The target was a protein N-acetyltransferase of the RimJ/RimL family from Thalassobacillus.

Target sequence: MFIETERLHIRTFTLQDAQLLMENKSRFFLEKKINYTKEWPSDGLLAWLPLYVESLEADNQEFGFGPWYTTVRSGTALVGDIGFKAVSFYKEQREISYSVVASKRGRGYAQEAVSALTAWAFNQHISLITAQCDRYNTPSLQVLKKCGYRLYGKEGTILLFKKERNRHE

Starting antibody Fv, numbered sequentially along each chain: VH: EVQLQQSGAELVKPGSSVKISCKTSGDTFRFFVMNWVKQSHGKSLEWIGNILPFFGKSRYNQKFKGKATLTVDKSSSTAYIQLNSLTSEDSAVYYCARPGNSKDPFSFFYFNYWGQGTTLTVSS VL: DIVMTQSPASLSASVGDTVTITCRASEFIRYRLTWYQQKQGGSPQLLVYAASKLADAVPSRFSGSGSGTQFSLKINRLQPEDFGTYYCQHVKNYRIAFGGGTKLEIK

Here is the predicted structure of the unmutated complex.
């Protein structure tokens, strides 16, 4: 399953894709025909993938509600990852997170990916998406604001954002 | 800073009902799941259920269905547990607890913030 | 329901000792195991999450390990403030369960 945007392909990890990336990243790049980069996967994504595999094994409806990887549409360059984390027992709420590799930052890719995946989620069973961002992470704050996420609170240095599926939108 | 403030101790008779409150400070009440936990006399903790204030949806441990009812008042940032048809086995300390924000994808399964506890004594 | 079995139920130890508390799940739960510390008269406090990750401000003398069905909490060089009751917690299929607790007392 994938989402196509103006410049991006945003693809889900299958169970096999997640296992392959964890076991042998060079083979993952080769099989997916993605140019090798040392910038990805991050330690954070590698910690995320086993948890996603576990959630898929427990409930196949979790497919698409974990990590996705992002590539340029007209090429083989990796851009980063994006996806959802469960933040409650209620499947209608998810937290979105995203990362763009350093060499691809500053090009609006995060905004494009966040906007597309948010719209996709609201066409599923999701009615509330939350996000968190360190208050000093100005680029990430701008992405959330431009994608229509609204600040609702804070904990320490972390700002807490939300976006609701709205029938007026 | 997030703090969970519970209502005071209750001494009640068998067969009655009681409602325990848990007030959340700050702006995070509506979007974090509130959990309720029972701690019987010197024994283990038992999860009763939880409620997400934004949706008003609750989920119960099967053992507590019919015994406990979870509600919220969004305007006062307060969660409630009502316990019905009380017996001496309901005598316990009751806690509200909620997760914090975390980068860990399973952060909502464990509780960073706990209320001070409310002692319920059901005495004949 | 998943049954969590903590052992020992109680443990006497001296300041400076190293102790290990165990928690066994009746089913496979991978890494979804949490440890709480409850001091006398207080509420439970988060100690370890995801089997092995220390919560903020928890001393490094605490360590969690294990996966699947068998988990341990190890406390090196016990301090006076470490005495109390320790509870494991797991979740599976939207159900939260706690172990029976381990009371750690000063010898």
């Amino acid at each position: 399953m994938f989402i196509e945007t103006e410049r991006l392909h945003i693809r889900t990890f299958t169970l096999q894709d997640a296992q392959l990336l964890m076991e042998n990243k060079s083979r993952f790049f080769l099989e997916k025909k993605i140019n090798y980069t040392k910038e990805w996967p991050s330690d954070g994504l590698l910690a995320w993938l086993p948890l996603y595999v576990e959630s898929l094994e427990a409930d196949n409806q979790e497919f698409g509600f974990g990590p996705w990887y992002t590539t340029v549409r007209s090429g083989t360059a990796l851009v980063g990852d994006i996806g959802f984390k469960a933040v409650s027992f209620y499947k209608e709420q998810r937290e979105i997170s995203y990362s763009v590799v350093a060499s691809k930052r500053g090009r609006g890719y995060a905004q494009e990916a966040v906007s597309a995946l948010t719209a996709w989620a609201f066409n599923q069973h999701i009615s509330l998406i939350t996000a968190q961002c360190d208050r000093y992470n100005t680029p990430s704050l701008q992405v959330l604001k431009k994608c229509g996420y609204r600040l609702y609170g804070k904990e320490g240095t972390i700002l807490l954002f939300k976006k609701e599926r709205n029938r007026h939108e | 800073e997030v703090q969970l403030q519970q209502s005071g101790a209750e001494l009640v008779k068998p067969g009655s009902s009681v409602k325990i409150s848990c007030k959340t400070s700050g702006d995070t009440f509506r979007f974090f799941v509130m959990n309720w936990v029972k701690q019987s006399h010197g024994k283990s903790l038992e999860w009763i259920g939880n409620i997400l204030p934004f949706f008003g949806k609750s989920r119960y441990n099967q053992k507590f269905k019919g015994k406990a009812t979870l509600t919220v008042d969004k305007s006062s940032s307060t969660a409630y547990i009502q316990l019905n048809s009380l017996t001496s086995e309901d005598s316990a300390v009751y806690y509200c607890a909620r997760p914090g924000n975390s980068k860990d994808p399973f952060s909502f399964f464990y509780f960073n913030y706990w209320g001070q506890g409310t002692t319920l004594t059901v005495s004949s | 329901d998943i049954v969590m079995t903590q052992s020992p139920a109680s443990l006497s130890a001296s300041v400076g000792d190293t102790v290990t508390i165990t928690c066994r799940a009746s089913e496979f739960i991978r890494y979804r195991l949490t440890w709480y510390q409850q001091k006398q008269g207080g509420s439970p406090q988060l100690l370890v999450y995801a089997a092995s990750k220390l919560a903020d401000a928890v001393p490094s003398r605490f360590s969690g390990s294990g996966s699947g069905t068998q988990f341990s909490l190890k406390i090196n060089r016990l301090q006076p403030e470490d005495f109390g009751t320790y509870y494991c917690q797991h979740v599976k299929n939207y159900r939260i369960a706690f172990g029976g607790g381990t009371k750690l007392e000063i010898k």

All structures and effects on binding were computed, not measured, and may be mistaken.

The first mutant carried heavy Phe31Tyr in CDR-H1, where the phenylalanine lay against target Leu128, Tyr152 and Lys162 and made a backbone hydrogen bond to Gln93. It was a better predicted binder than the starting design and became the reference. Tyrosine kept these contacts and added a hydrogen bond to target Lys162, so the gain probably came from its hydroxyl.

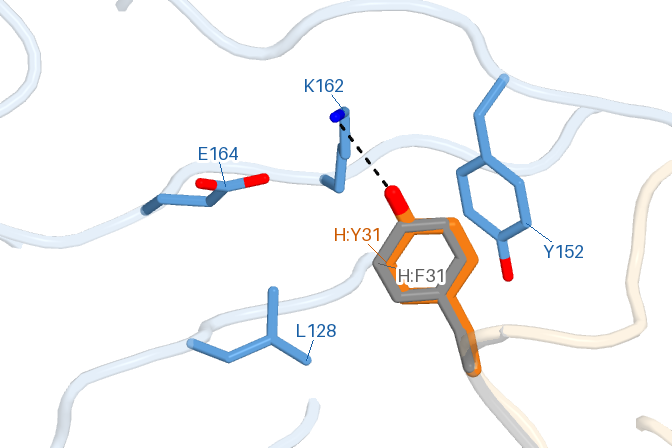
Heavy Phe31Tyr beside target Leu128, Tyr152, Lys162 and Glu164, with the old side chain gray, the new one orange and target residues blue. Each close-up shows one of several predicted models, with close polar atoms joined by dashes; the discussion ignores those that don't recur across predictions.

Heavy Lys103Pro replaced a CDR-H3 residue that only grazed target Lys85 and Gln132. The mutant was a comparable predicted binder, and the change was not kept. Proline still brushed target Gln132, while neighboring loop residues gained contacts with Trp48 and Lys85 and lost others with Ala86 and Val87, perhaps an even trade.

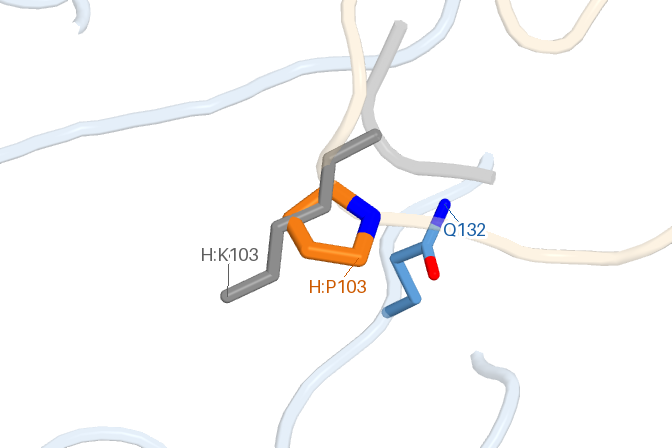
Heavy Lys103Pro with target Gln132.

Heavy Tyr31Gln was paired with light Arg32Ile, altering the ring at target Leu128, Tyr152 and Lys162 and a CDR-L1 salt bridge to target Glu54. The result was a much poorer predicted binder. Glutamine lost target Leu128 and Lys162, and isoleucine exchanged the salt bridge for packing on target Leu51. Either loss could have been responsible.

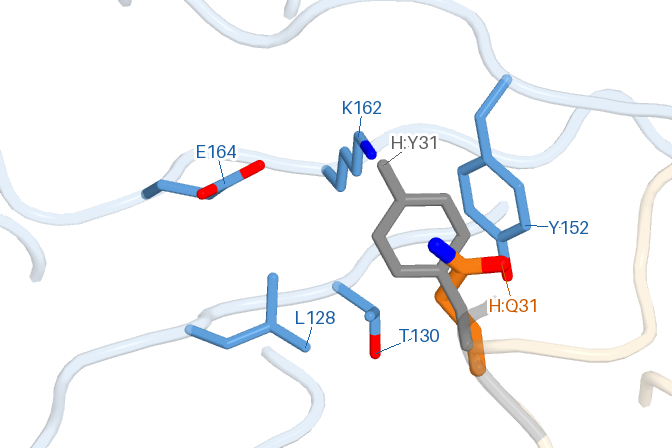
Heavy Tyr31Gln with target Leu128, Thr130, Tyr152, Lys162 and Glu164.

Heavy Val33Thr and Leu52Trp changed two residues resting on target Tyr90, the valine also meeting Ser88 and the leucine Gln93. Together they gave a far poorer predicted binder. Tryptophan reached target Ser88 and hydrogen-bonded to Gln93, but threonine left Tyr90, and heavy Arg59 lost its backbone hydrogen bond to that residue. Added bulk or polarity may have disturbed the fit around this target loop.

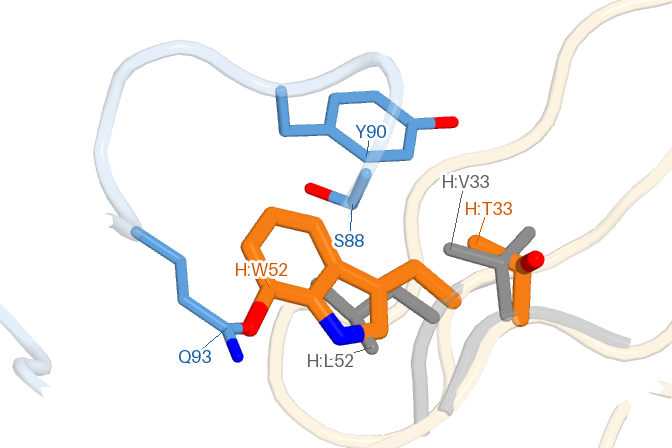
Heavy Leu52Trp and Val33Thr with target Ser88, Tyr90 and Gln93.

Heavy Tyr31Leu alone put an aliphatic side chain in place of the ring bonded to target Lys162. This mutant was a poorer predicted binder than the reference. Leucine touched target Tyr152 and Lys162 but lost Leu128 and the hydrogen bonds to Gln93 and Lys162; the bond from heavy Arg59 to target Tyr90 also disappeared. Hydrophobicity alone seemed insufficient without the reach of a ring.

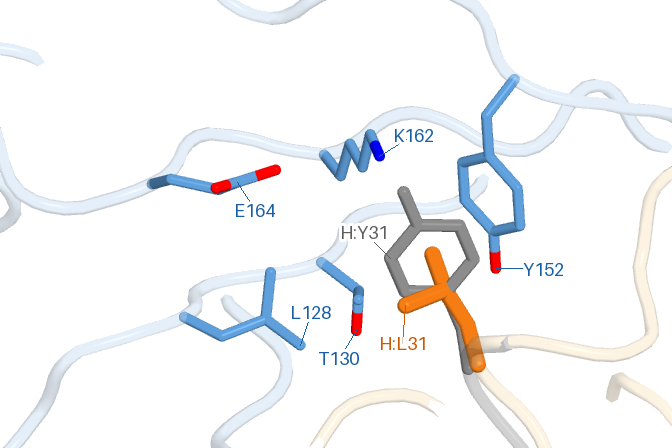
Heavy Tyr31Leu with target Leu128, Thr130, Tyr152, Lys162 and Glu164.

In CDR-H2, heavy Leu52Ile and Phe54Pro replaced residues lying against target Tyr90 and Gln93, and against Leu128 and Glu164, respectively. A much poorer predicted binder resulted, with no reliable placement on the target. Proline's constrained backbone or isoleucine's branching may have distorted the loop, but there were no dependable contacts to confirm this.

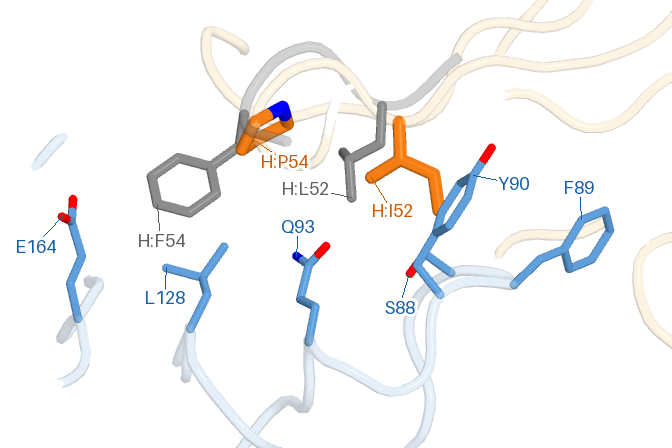
Heavy Leu52Ile and Phe54Pro laid onto the reference pose, with target Ser88, Phe89, Tyr90, Gln93, Leu128 and Glu164.

Heavy Phe106Trp and light Ile96Leu altered the CDR-H3 contact with target Leu51 and the CDR-L3 contact with target Phe89. The mutant was about as good a predicted binder as the reference, which stayed in place. Each new residue retained its predecessor's partner, suggesting that both sites tolerated a similar hydrophobic side chain.

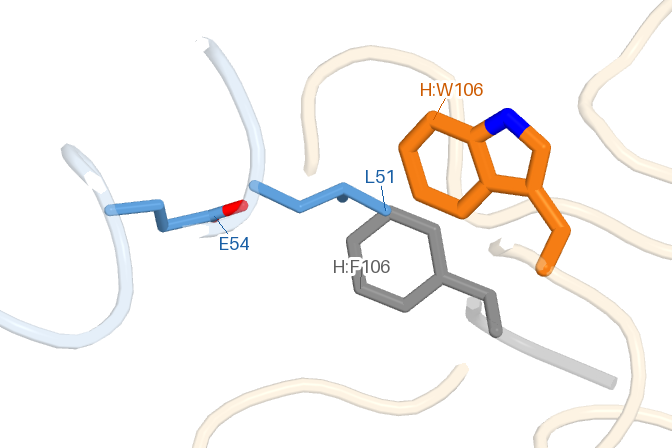
Heavy Phe106Trp with target Leu51 and Glu54.

Heavy Arg98Phe, at the base of CDR-H3, replaced an arginine that formed a salt bridge with target Glu155. This single change made a far poorer predicted binder, and the complex could not be modelled with confidence. Phenylalanine cannot pair with a carboxylate, so the missing charge was a likely cause, although the arginine may also have supported the loop.

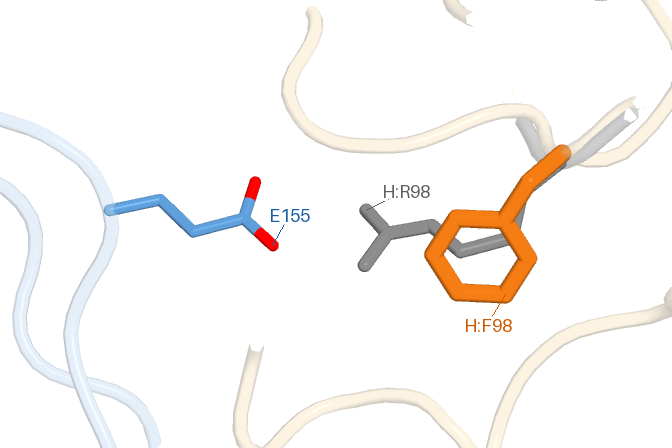
Heavy Arg98Phe laid onto the reference pose, with target Glu155.

Heavy Tyr31Asp was combined with heavy Phe55Met, affecting the ring at target Leu128, Tyr152 and Lys162 and another at target Glu92 and Gln93. The pair yielded a much poorer predicted binder whose binding position was uncertain. A short, acidic side chain would plausibly fill the tyrosine's site badly, especially near target Glu164, but the methionine's share was unknown.

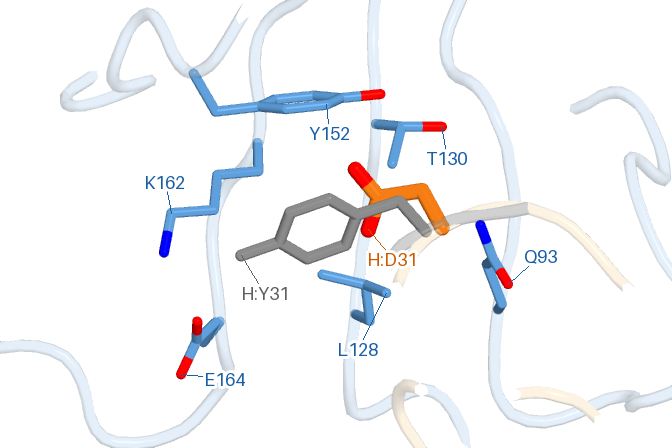
Heavy Tyr31Asp laid onto the reference pose, with target Gln93, Leu128, Thr130, Tyr152, Lys162 and Glu164.

Heavy Asp27Gly and Phe106Met replaced a CDR-H1 residue at the fringe of target Tyr152, Gly153 and Lys154, and the ring on target Leu51. This was a poorer predicted binder. Methionine kept target Leu51 and glycine skimmed Glu155. Heavy Thr28 and Asn101 gained hydrogen bonds to target Glu155, though the asparagine no longer packed against it. The contacts did not explain the decline.

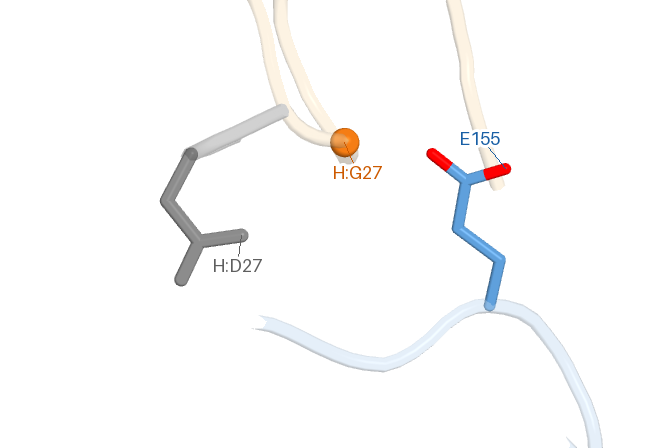
Heavy Asp27Gly with target Glu155, the old binder laid onto the new pose.

Heavy Phe32Trp and Phe54Ile changed the rings that met target Leu160, and target Leu128 and Glu164, respectively. The mutant proved neither a better nor a poorer predicted binder and was set aside. Tryptophan kept target Leu160 and hydrogen-bonded to Tyr152, whereas isoleucine scarcely reached its partners. A gain at one site may have offset a loss at the other.

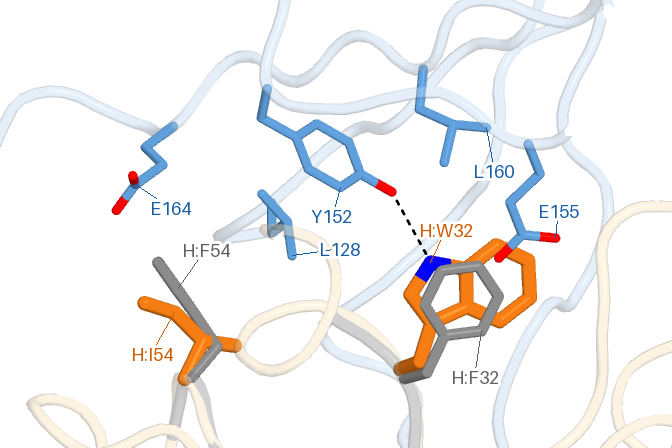
Heavy Phe32Trp and Phe54Ile with target Leu128, Tyr152, Glu155, Leu160 and Glu164.

Heavy Asp27Ile came with light Arg30Ile; the aspartate was peripheral, while the CDR-L1 arginine packed against target Glu54 and formed a salt bridge with it. The combination was a far poorer predicted binder, without a trustworthy bound structure. Removing a positive charge from this acidic helix face was a plausible cause, though the heavy-chain change could also have contributed.

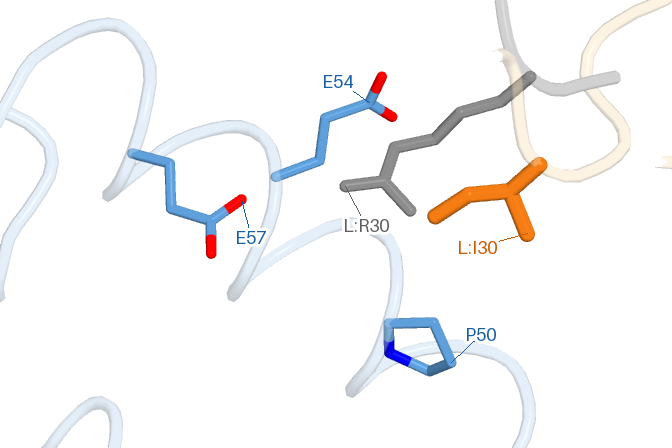
Light Arg30Ile with target Pro50, Glu54 and Glu57.

Heavy Arg98Gln and light Ile96Asn placed neutral amides at the salt bridge to target Glu155 and the hydrophobic contact with target Phe89. They produced a much poorer predicted binder, for which no convincing complex emerged. Glutamine lacks arginine's charge and asparagine is ill suited to nonpolar packing, so both sites may have suffered.

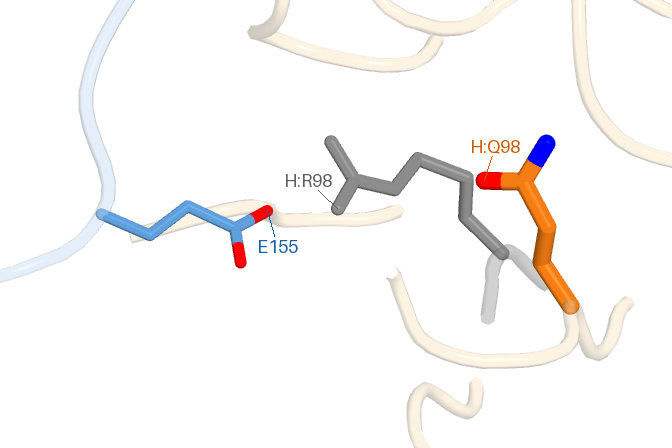
Heavy Arg98Gln with target Glu155.

Heavy Phe54Thr and Phe55Leu removed the CDR-H2 rings at target Leu128 and Glu164 and at target Glu92 and Gln93. As a predicted binder, the mutant roughly matched the reference and did not replace it. Threonine hydrogen-bonded to target Gln93, leucine retained Glu92, and contacts elsewhere shifted in both directions. Neither ring appeared essential.

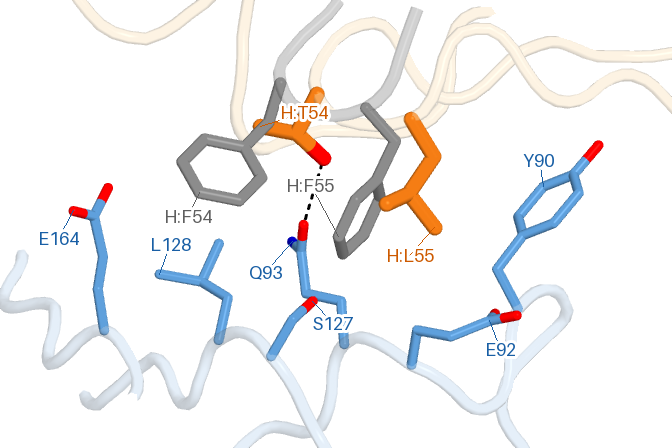
Heavy Phe55Leu and Phe54Thr with target Tyr90, Glu92, Gln93, Ser127, Leu128 and Glu164.

Heavy Arg98Asp and Asn101Arg changed the salt-bridge partner of target Glu155 and a CDR-H3 residue lying against target Glu155 and Leu160. The outcome was a far poorer predicted binder. Aspartate made no lasting target contact, although the new arginine took over the salt bridge and reached target Gln132, Ile158 and Leu160. Heavy Asn50 and Arg59 lost contacts with target Phe89 and Tyr90, respectively. A positive charge at heavy 101 apparently could not make up for an acid at heavy 98.

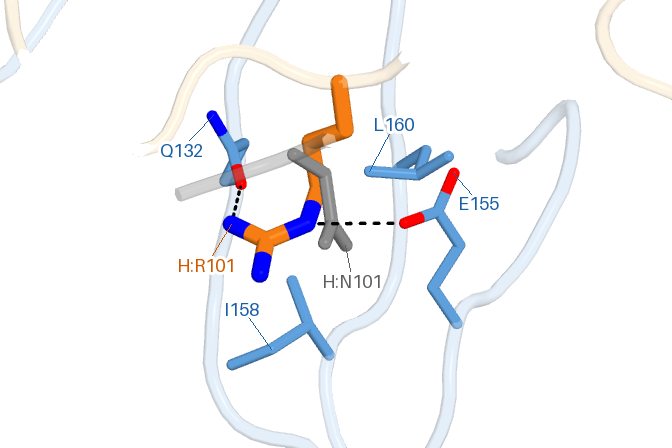
Heavy Asn101Arg with target Gln132, Glu155, Ile158 and Leu160.

Heavy Ser107Arg and Phe108Pro altered adjacent CDR-H3 residues: the serine had no stable target contact, and the phenylalanine lay along target Ala86 to Phe89. The mutant was a better predicted binder and became the reference, retaining heavy Tyr31. Arginine formed a salt bridge with target Glu95, while proline only brushed the stretch the ring had covered. The new charge pair, perhaps aided by a stiffer loop, seemed to outweigh the lost packing, but neither change was tested alone.

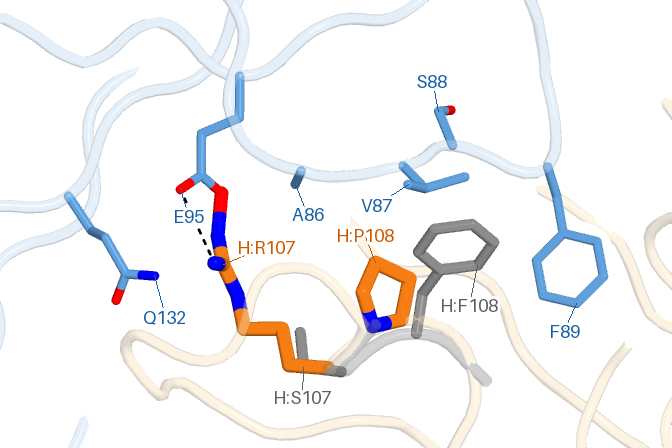
Heavy Phe108Pro and Ser107Arg with target Ala86, Val87, Ser88, Phe89, Glu95 and Gln132.

Heavy Asn101Ser and Ser102Gly shortened a residue resting on target Glu155 and one marginally touching target Gln132. A better predicted binder resulted, and both changes were kept. The new serine made side-chain and backbone hydrogen bonds to target Glu155 and packed on Ile158, and glycine made a backbone hydrogen bond to target Gln132. Heavy Tyr113 lost a hydrogen bond to target Glu155. The smaller pair may have let the loop sit closer.

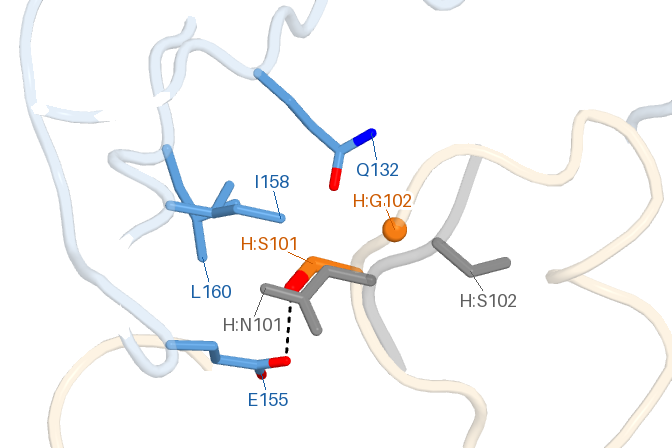
Heavy Asn101Ser and Ser102Gly with target Gln132, Glu155, Ile158 and Leu160.

This mutant was the best overall, a far better predicted binder than the starting design, with a confidently modelled interface. It carried heavy Phe31Tyr, Asn101Ser, Ser102Gly, Ser107Arg and Phe108Pro, and an unchanged light chain.

Final sequence: VH: EVQLQQSGAELVKPGSSVKISCKTSGDTFRYFVMNWVKQSHGKSLEWIGNILPFFGKSRYNQKFKGKATLTVDKSSSTAYIQLNSLTSEDSAVYYCARPGSGKDPFRPFYFNYWGQGTTLTVSS VL: DIVMTQSPASLSASVGDTVTITCRASEFIRYRLTWYQQKQGGSPQLLVYAASKLADAVPSRFSGSGSGTQFSLKINRLQPEDFGTYYCQHVKNYRIAFGGGTKLEIK

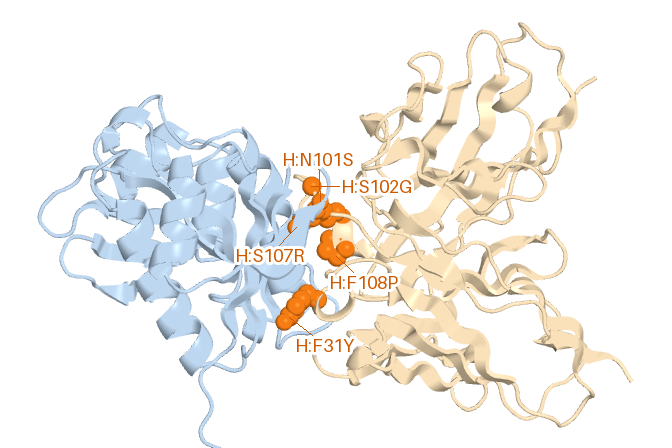
The whole final complex, with the target pale blue, the binder pale orange and side chains that differ from the start as orange spheres.

The predictions favored positive side chains facing the target's glutamates: heavy Arg98 at Glu155, heavy Arg107 at Glu95 and light Arg30 at Glu54. They favored a ring at heavy 31, preferably tyrosine, to cover target Leu128 and Tyr152 and hydrogen-bond to Lys162 and, in the final model, Glu164. Small residues at heavy 101 and 102 were favored as a pair, as was proline at heavy 108 alongside the new arginine. The target's Phe89 and Tyr90 loop was held by nonpolar packing from heavy Val33, Leu52 and Phe109 and light Tyr94 and Ile96, and by hydrogen bonds from heavy Asn50, Lys57 and Arg59, with that lysine also pairing with target Glu92. Heavy 54, 55 and 103 accepted some variation, and heavy 106 accepted either phenylalanine or tryptophan against target Leu51.

The predictions most clearly disfavored losing the arginine at heavy 98 or the ring at heavy 31. On the weaker evidence of paired changes, they also argued against removing light Arg30 or Arg32, placing proline at heavy 54, and adding bulk or polarity to the aliphatic residues that met target Phe89 and Tyr90.